# Tuning a minibinder against the molybdopterin synthase catalytic subunit

Target, the molybdopterin synthase catalytic subunit from Alphaproteobacteria: MQPIIRLGGDTLDLQSLNRLVGHDPACGAVATFAGHVRASSDLTALELIHHPVLTERALERIGATAMTQFSLQALLIAHRYGRMPVGEPIVYIAATAAHRRAALDAVSFTIDVLKTEAPFWKREWRGENAVWIEPTSADQTASEQWMETTP

Starting minibinder, 92 residues: LLRLYRRLERVVRRELERRGVEVLSVEGPLPSSYEGRDMVGLAAKVRWKGKEREVDANVIEGVPYNIVSTGSTDEEFIRLVESVQEAAARQQ

Here is the predicted structure of the unmutated complex.
Amino acid sequence: MQPIIRLGGDTLDLQSLNRLVGHDPACGAVATFAGHVRASSDLTALELIHHPVLTERALERIGATAMTQFSLQALLIAHRYGRMPVGEPIVYIAATAAHRRAALDAVSFTIDVLKTEAPFWKREWRGENAVWIEPTSADQTASEQWMETTP
Amino acid sequence: LLRLYRRLERVVRRELERRGVEVLSVEGPLPSSYEGRDMVGLAAKVRWKGKEREVDANVIEGVPYNIVSTGSTDEEFIRLVESVQEAAARQQ
Repeated sequence: MQPIIRLGGDTLDLQSLNRLVGHDPACGAVATFAGHVRASSDLTALELIHHPVLTERALERIGATAMTQFSLQALLIAHRYGRMPVGEPIVYIAATAAHRRAALDAVSFTIDVLKTEAPFWKREWRGENAVWIEPTSADQTASEQWMETTP
Repeated sequence: LLRLYRRLERVVRRELERRGVEVLSVEGPLPSSYEGRDMVGLAAKVRWKGKEREVDANVIEGVPYNIVSTGSTDEEFIRLVESVQEAAARQQ
């Protein structure tokens, strides 16, 4: 069974995505996660930029690994790119499995691996001003990476 | 586009090799664009401590390199690739 991967620039329609997962009566567990652009200070939008070939391959690889490692019946990974106003969904993950531990662990695994392996650049918008967020630094945390001043 | 790729590939190879990572093959250039800027990517198959792994790298003109490990849960290797990212960023 192949994971369902949806990568696009349009607003995620979570209800439509949830319907794509399907439901096997033999699988008693469904776990889902939705990540949204979080309000922070005067942030107006988050922008995610990606290399289309590398990103799609990364998502397919992550999904295939999760399907096997957690013996999932179904997995959907939907990820948005581009400019997303505060409050809009960024990512939706849905996993179905026989038991809740597998489904929950698969969702957790998938989002954790996306954080380290999905090749996105981040740009934060405050009105008309945009600031690039550096991809890595030993001295930077996720929250500190968001708060660069305008040059 | 080819100049951007050559620089990306050179930096990625050099920084991986300095850290004892053997580069087996590189798939690239993978061209693209964003807002009229050139973008280019590569996928490197590497060997480190006897295991094959994959490192993806890409760059948008005028933006720091993005270099990540893919398909690995080895935290030591992930941190190694993060140090490659940091070193590569300083060379821009």

The site on the target includes strand residues E47, I49, W121, R123 and W132, and loop residues H51, P52 and P119. Helices supply L54, R57, R61, I62, T65, F109, V113, T116, E117 and part of the stretch from S137 to E148.

All structures and outcomes here are computed, not measured, and each change in binding reflects how a structure prediction model rates the variant's interface. Each variant is made from, and compared with, the working design, meaning the best binder so far.

## 1. L30K+V59F

Binder L30, in strand 2, makes a backbone hydrogen bond to target H51 and rests against L54, while V59 in strand 4 only grazes target W121. What would you expect from L30K+V59F?

Expect much weaker binding. The model cannot place this variant reliably. A charge at a hydrophobic contact or an oversized ring could be responsible, but the two are not tested separately.

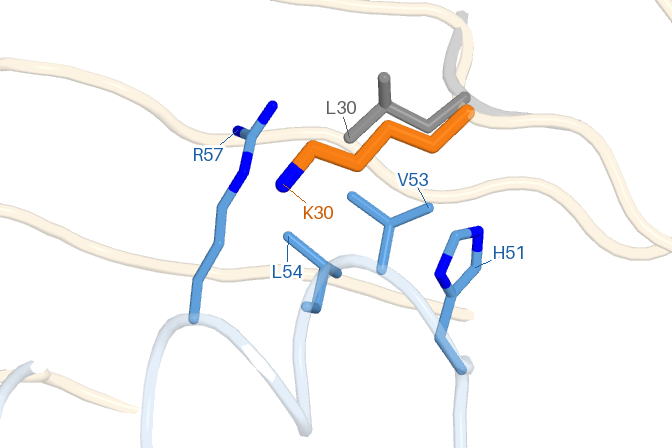
L30K overlaid on the earlier pose near target H51, L54 and R57, with the old side chain gray, the new one orange and target residues blue. Dashes in these pictures mark polar contacts in a single prediction; the discussion ignores those that don't recur across predictions.

## 2. R37S

Binder R37, in strand 3, sits close to another positive charge, target R123. Does R37S leave affinity intact?

Yes, predicted affinity is about the same, and the working design stays. S37 has no lasting contact with the target, so the repulsion it removes probably costs little.

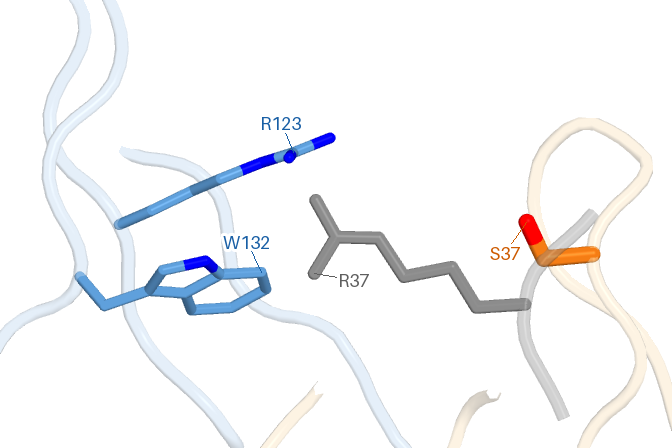
R37S beside target R123 and W132.

## 3. Y34V+D56N

Binder Y34, in strand 2, hydrogen-bonds to target E47 and lies against I49, while D56 in strand 4 touches target L54. With Y34V+D56N, does the binder hold on any differently?

Not really, in the prediction, and neither mutation is kept. V34 still meets target I49 and N56 still meets L54, suggesting that this packing matters more than the lost hydrogen bond.

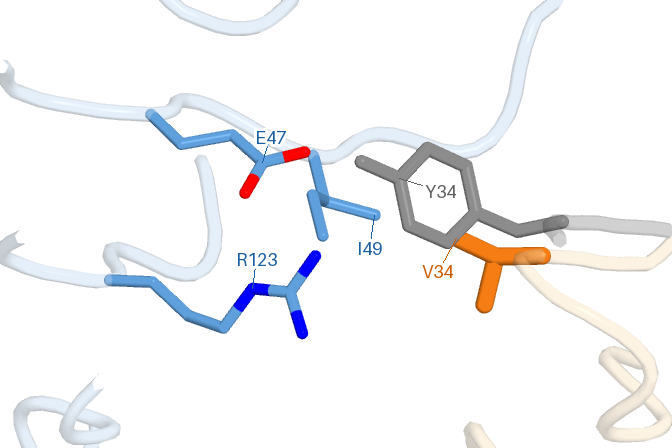
Y34V beside target E47, I49 and R123.

## 4. R37E

Binder R37 still lies near target R123. What should happen if R37E reverses its charge?

Expect roughly unchanged binding, so R37 stays. E37 forms no steady contact, with target R123 or anything else. Together with the serine result, this suggests that position 37 contributes little.

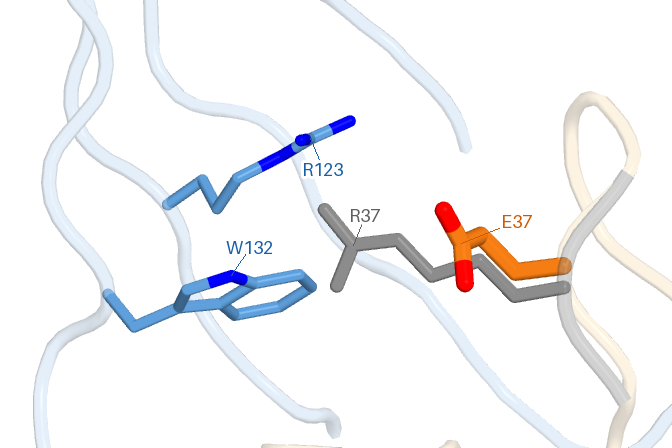
R37E beside target R123 and W132.

## 5. S32K

Binder S32, in strand 2, sits against target H51 and P52. Is affinity preserved with S32K?

No, predicted affinity drops sharply, and no trustworthy bound arrangement emerges. There are no new contacts to inspect, but a long, charged lysine plausibly cannot fit where serine does.

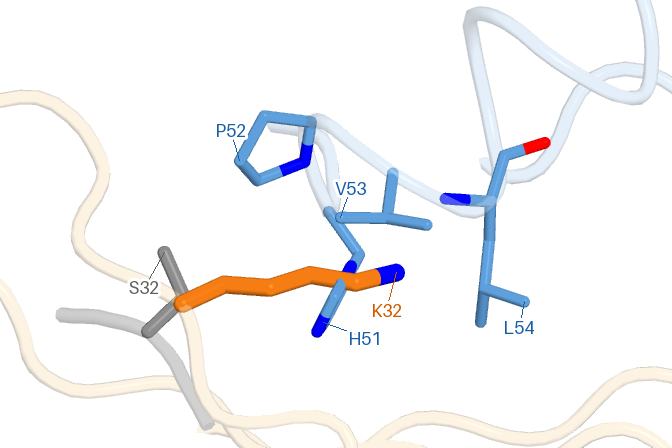
S32K overlaid on the earlier pose near target H51, P52, V53 and L54.

## 6. S72I

Binder S72, in the loop after strand 5, makes a backbone hydrogen bond to target E117. If we swap in S72I, does the hold change?

Yes, the binder is predicted to hold on better, and S72I joins the working design. I72 keeps the backbone bond and adds packing against target T65, F109 and V113. Covering this largely hydrophobic patch probably explains the gain.

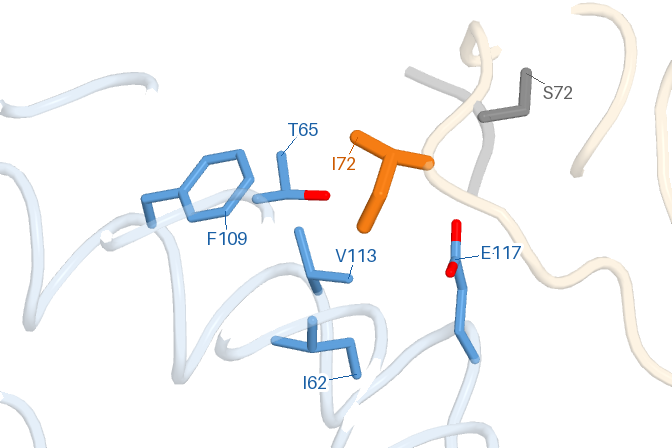
S72I among target I62, T65, F109, V113 and E117.

## 7. N66D

Binder N66, in strand 5, now hydrogen-bonds to the backbone of target P119 and leans on W121. What would you expect from N66D?

Expect far weaker binding, with no dependable model of the complex. The asparagine side chain can donate a hydrogen bond to a backbone carbonyl, whereas charged aspartate cannot. The mutation likely leaves an unpaired charge in the interface.

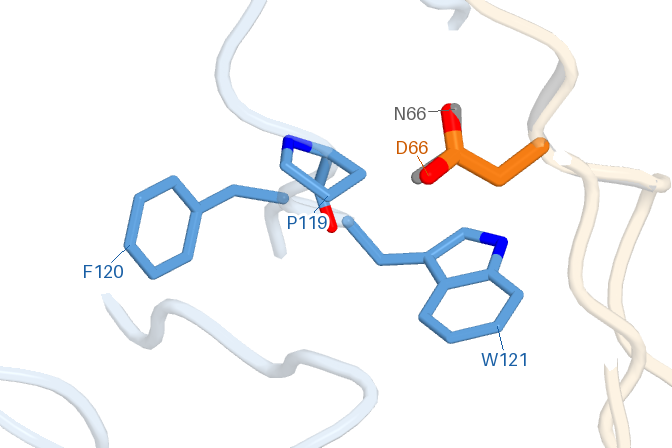
N66D overlaid on the earlier pose near target P119, F120 and W121.

## 8. P64G

Binder P64, in strand 5, makes a backbone hydrogen bond to target W121. Does P64G leave affinity where it is?

No, computed affinity increases, and P64G is kept. G64 hardly reaches W121, so its own contacts do not explain the result. Elsewhere, binder G41 and N58 gain hydrogen bonds to target H51 and W121 respectively, and binder N66 packs against target P119. A more flexible strand may let these residues settle.

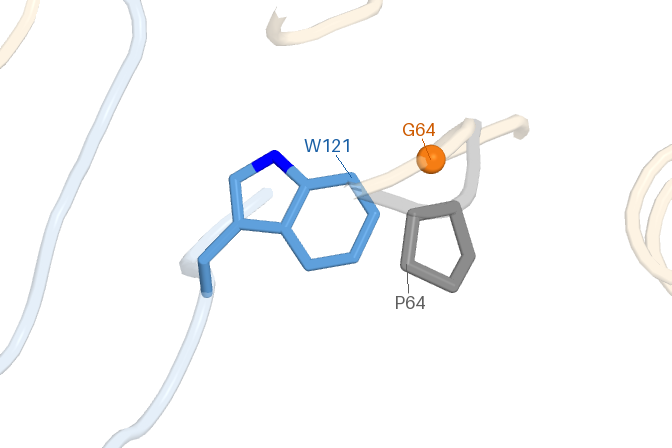
P64G beside target W121.

## 9. N58V+S69P

Binder N58, in strand 4, touches target H51 and hydrogen-bonds to W121, while S69 in strand 5 only brushes target E117. Does N58V+S69P alter the binder's grip?

Yes, the modelled grip tightens, and both mutations are carried forward. V58 packs against target H51 and W121, and P69 against T116. Binder V68, I72 and I78 also gain packing with target E117, I62 and T116 respectively. Broader nonpolar contact is the likely benefit, though neither mutation can be credited alone.

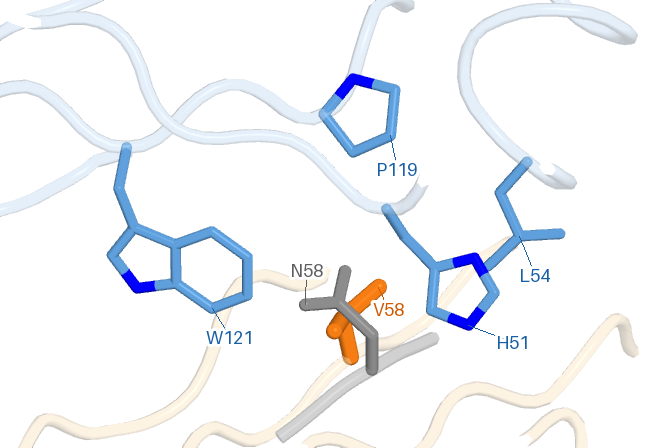
N58V among target H51, L54, P119 and W121.

## 10. P31A+E35T

Binder P31, in strand 2, grazes target H51. Binder loop residue E35 forms a salt bridge with target R123 while lying near the like-charged E47. What is likely to follow from P31A+E35T?

Expect weaker binding, so the pair is set aside. Neither new residue keeps a steady contact. Losing the salt bridge is a plausible cause, although replacing proline may also affect the strand's shape.

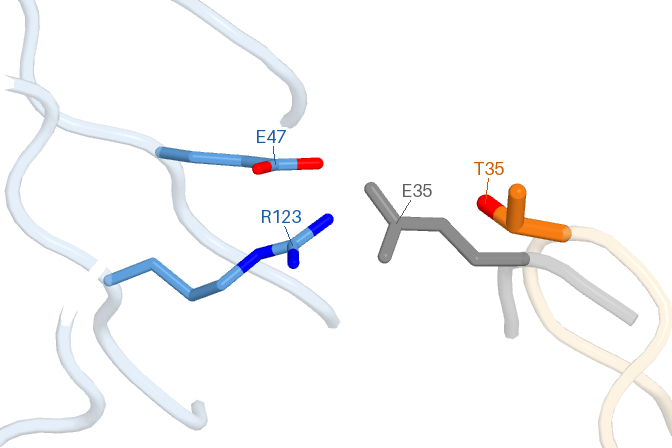
E35T beside target E47 and R123.

## 11. Y65F+I72S

Binder Y65, in strand 5, lightly touches target W121 and P135, while I72 covers target I62, T65, F109 and V113. Does affinity stay intact with Y65F+I72S?

No, predicted affinity falls. F65 remains marginal, and S72 loses the packing, making only a backbone hydrogen bond to target T116. Given variant 6, uncovering the hydrophobic patch is the likelier cause.

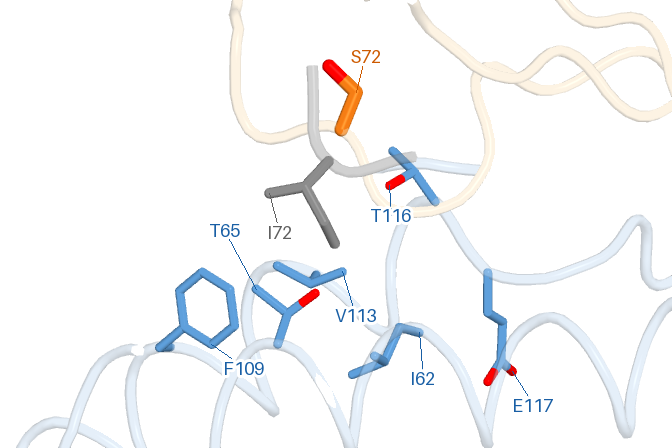
I72S among target I62, T65, F109, V113, T116 and E117.

## 12. E82S+Q85T

In binder helix 2, E82 just reaches target T136 and Q85 rests against it. Does the binder hold on differently with E82S+Q85T?

Yes, it is predicted to hold less well. S82 only skims target Q140, and T85 has no stable partner. The shorter side chains may not span the gap, and binder E54 also loses its salt bridge to target R61.

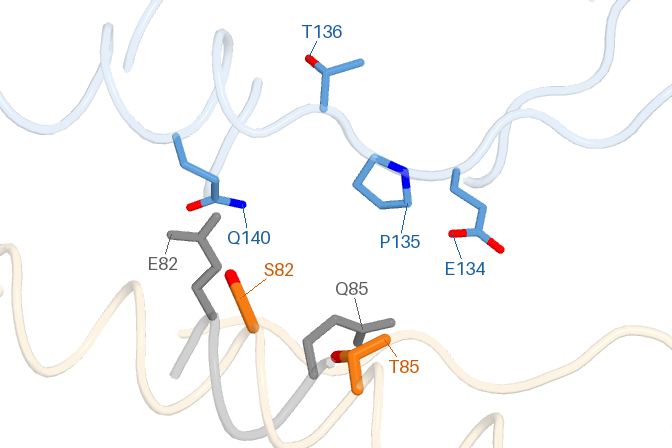
E82S+Q85T near target E134, P135, T136 and Q140.

## 13. P69Q+I72F

Binder P69 lies against target T116, and I72 combines hydrophobic packing with a backbone bond to target E117. What would you expect from P69Q+I72F?

Expect weaker binding. Q69 hydrogen-bonds to target E117, and F72 covers the patch and reaches target M147, but loses the backbone bond. Binder V68 and I78 also lose packing. The larger ring, the loss of proline's rigidity, or both may shift this segment.

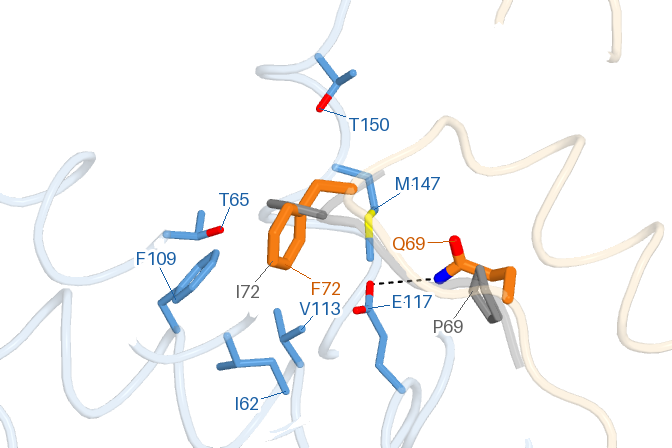
P69Q+I72F near target I62, T65, F109, V113, E117 and M147.

## 14. V68S

Binder V68, in strand 5, packs against target E117 and P119. Does V68S leave affinity unchanged?

No, modelled affinity drops. S68 makes only glancing contact with target T116, E117 and P119. A small polar side chain probably cannot replace valine against the proline ring and the carbon portion of glutamate.

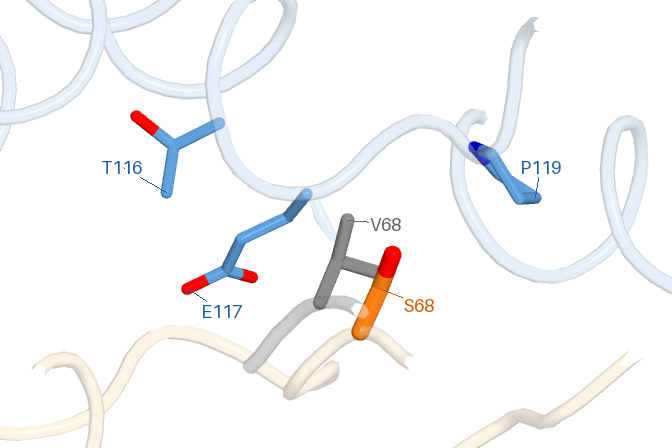
V68S beside target T116, E117 and P119.

## 15. S32T+T70R

Binder S32 now touches target P52, and loop residue T70 hydrogen-bonds to target R61. If we swap in S32T+T70R, is the hold any different?

Yes, the predicted hold loosens. T32 contacts target H51 and P52, while R70 brings positive charge close to target R57 and R61. Repulsion is a likely cause, though extra bulk at position 32 may contribute.

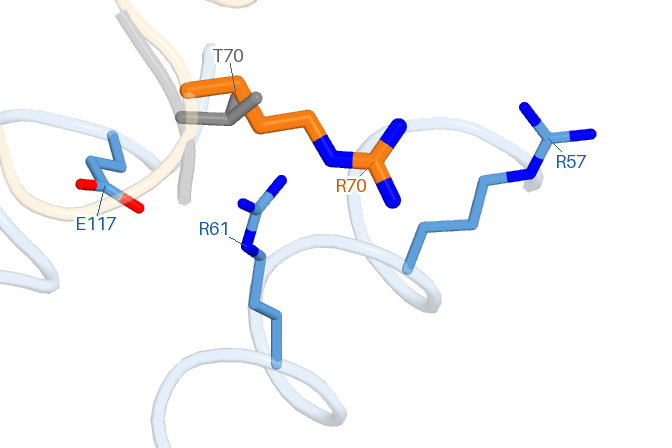
T70R beside target R57, R61 and E117.

## 16. Y34F+T70A

Binder Y34 now hydrogen-bonds to target E47 and R123 and lies against I49 and W132. Binder T70 still bonds to target R61. What should Y34F+T70A do?

Expect stronger binding, and both mutations enter the working design. F34 packs against target I49, R123 and W132, while A70 scarcely meets the target. Binder D56 replaces E54 as the salt-bridge partner of target R61. Both hydroxyl groups appear dispensable, but the contacts do not show which mutation brings the gain.

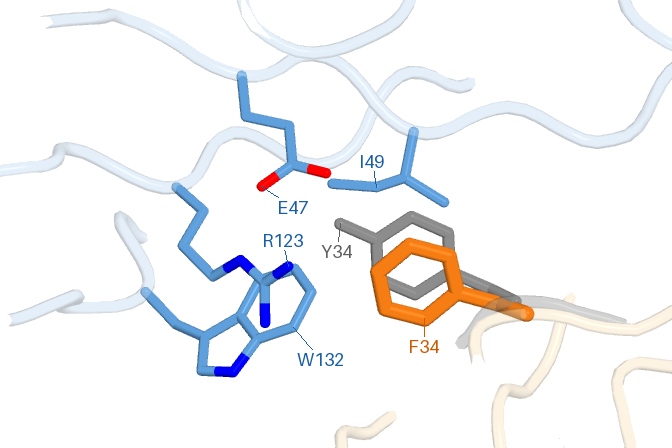
Y34F among target E47, I49, R123 and W132.

## 17. G71Y

Binder loop residue G71 makes a backbone hydrogen bond to target E117. Is affinity intact after G71Y?

No, computed affinity declines, so G71 stays. Y71 loses that bond and only brushes target E117. Glycine may allow a backbone conformation that tyrosine adopts poorly.

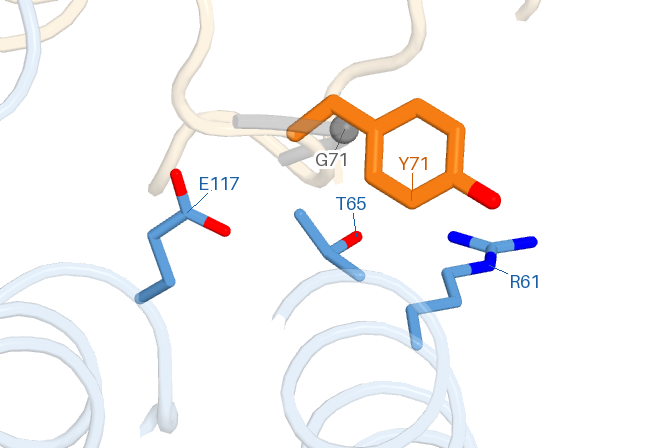
G71Y beside target R61, T65 and E117.

## The final design and what the target wants

The best design is variant 16, which carries Y34F+N58V+P64G+S69P+T70A+S72I and is predicted to bind far better than the start.

Final sequence: LLRLYRRLERVVRRELERRGVEVLSVEGPLPSSFEGRDMVGLAAKVRWKGKEREVDAVVIEGVGYNIVPAGITDEEFIRLVESVQEAAARQQ

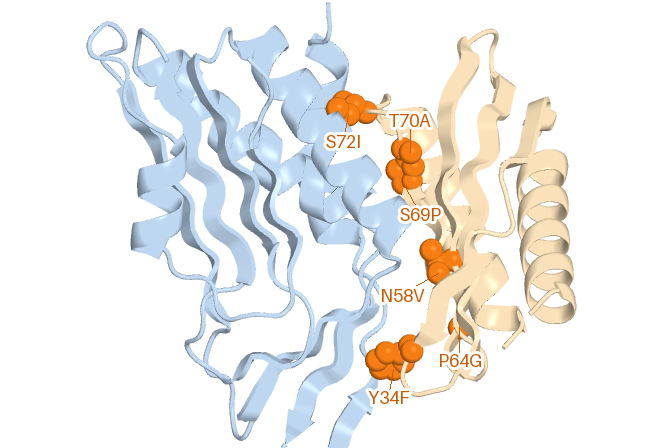
The final complex, with the target pale blue, the binder pale orange and side chains that differ from the start as orange spheres.

The predictions favor well-fitted nonpolar side chains across the binder's face. These include isoleucine at 72 against target T65 and F109, and valine at 68 against target E117 and P119. Valine at 58, proline at 69, phenylalanine at 34 and alanine at 70 are also favored, though only as members of pairs. Binder L30, M39, I60 and V63 complete the packing over target L54, H51, W121 and W132.

Among polar contacts, the predictions favor asparagine at 66 facing the target backbone, and backbone bonds from binder G71 and I72 to target E117. Acidic binder residues 27, 35 and 56 pair with target R57, R123 and R61 respectively. Glycine is preferred to proline at 64, while 37 tolerates either charge.

The predictions argue against lysine at binder position 32, aspartate at 66, serine at 68 or 72, and tyrosine at 71. Paired mutations also cast doubt on positive charge at 30 or 70, a large ring at 59 or 72, and shorter side chains at 35, 82 and 85.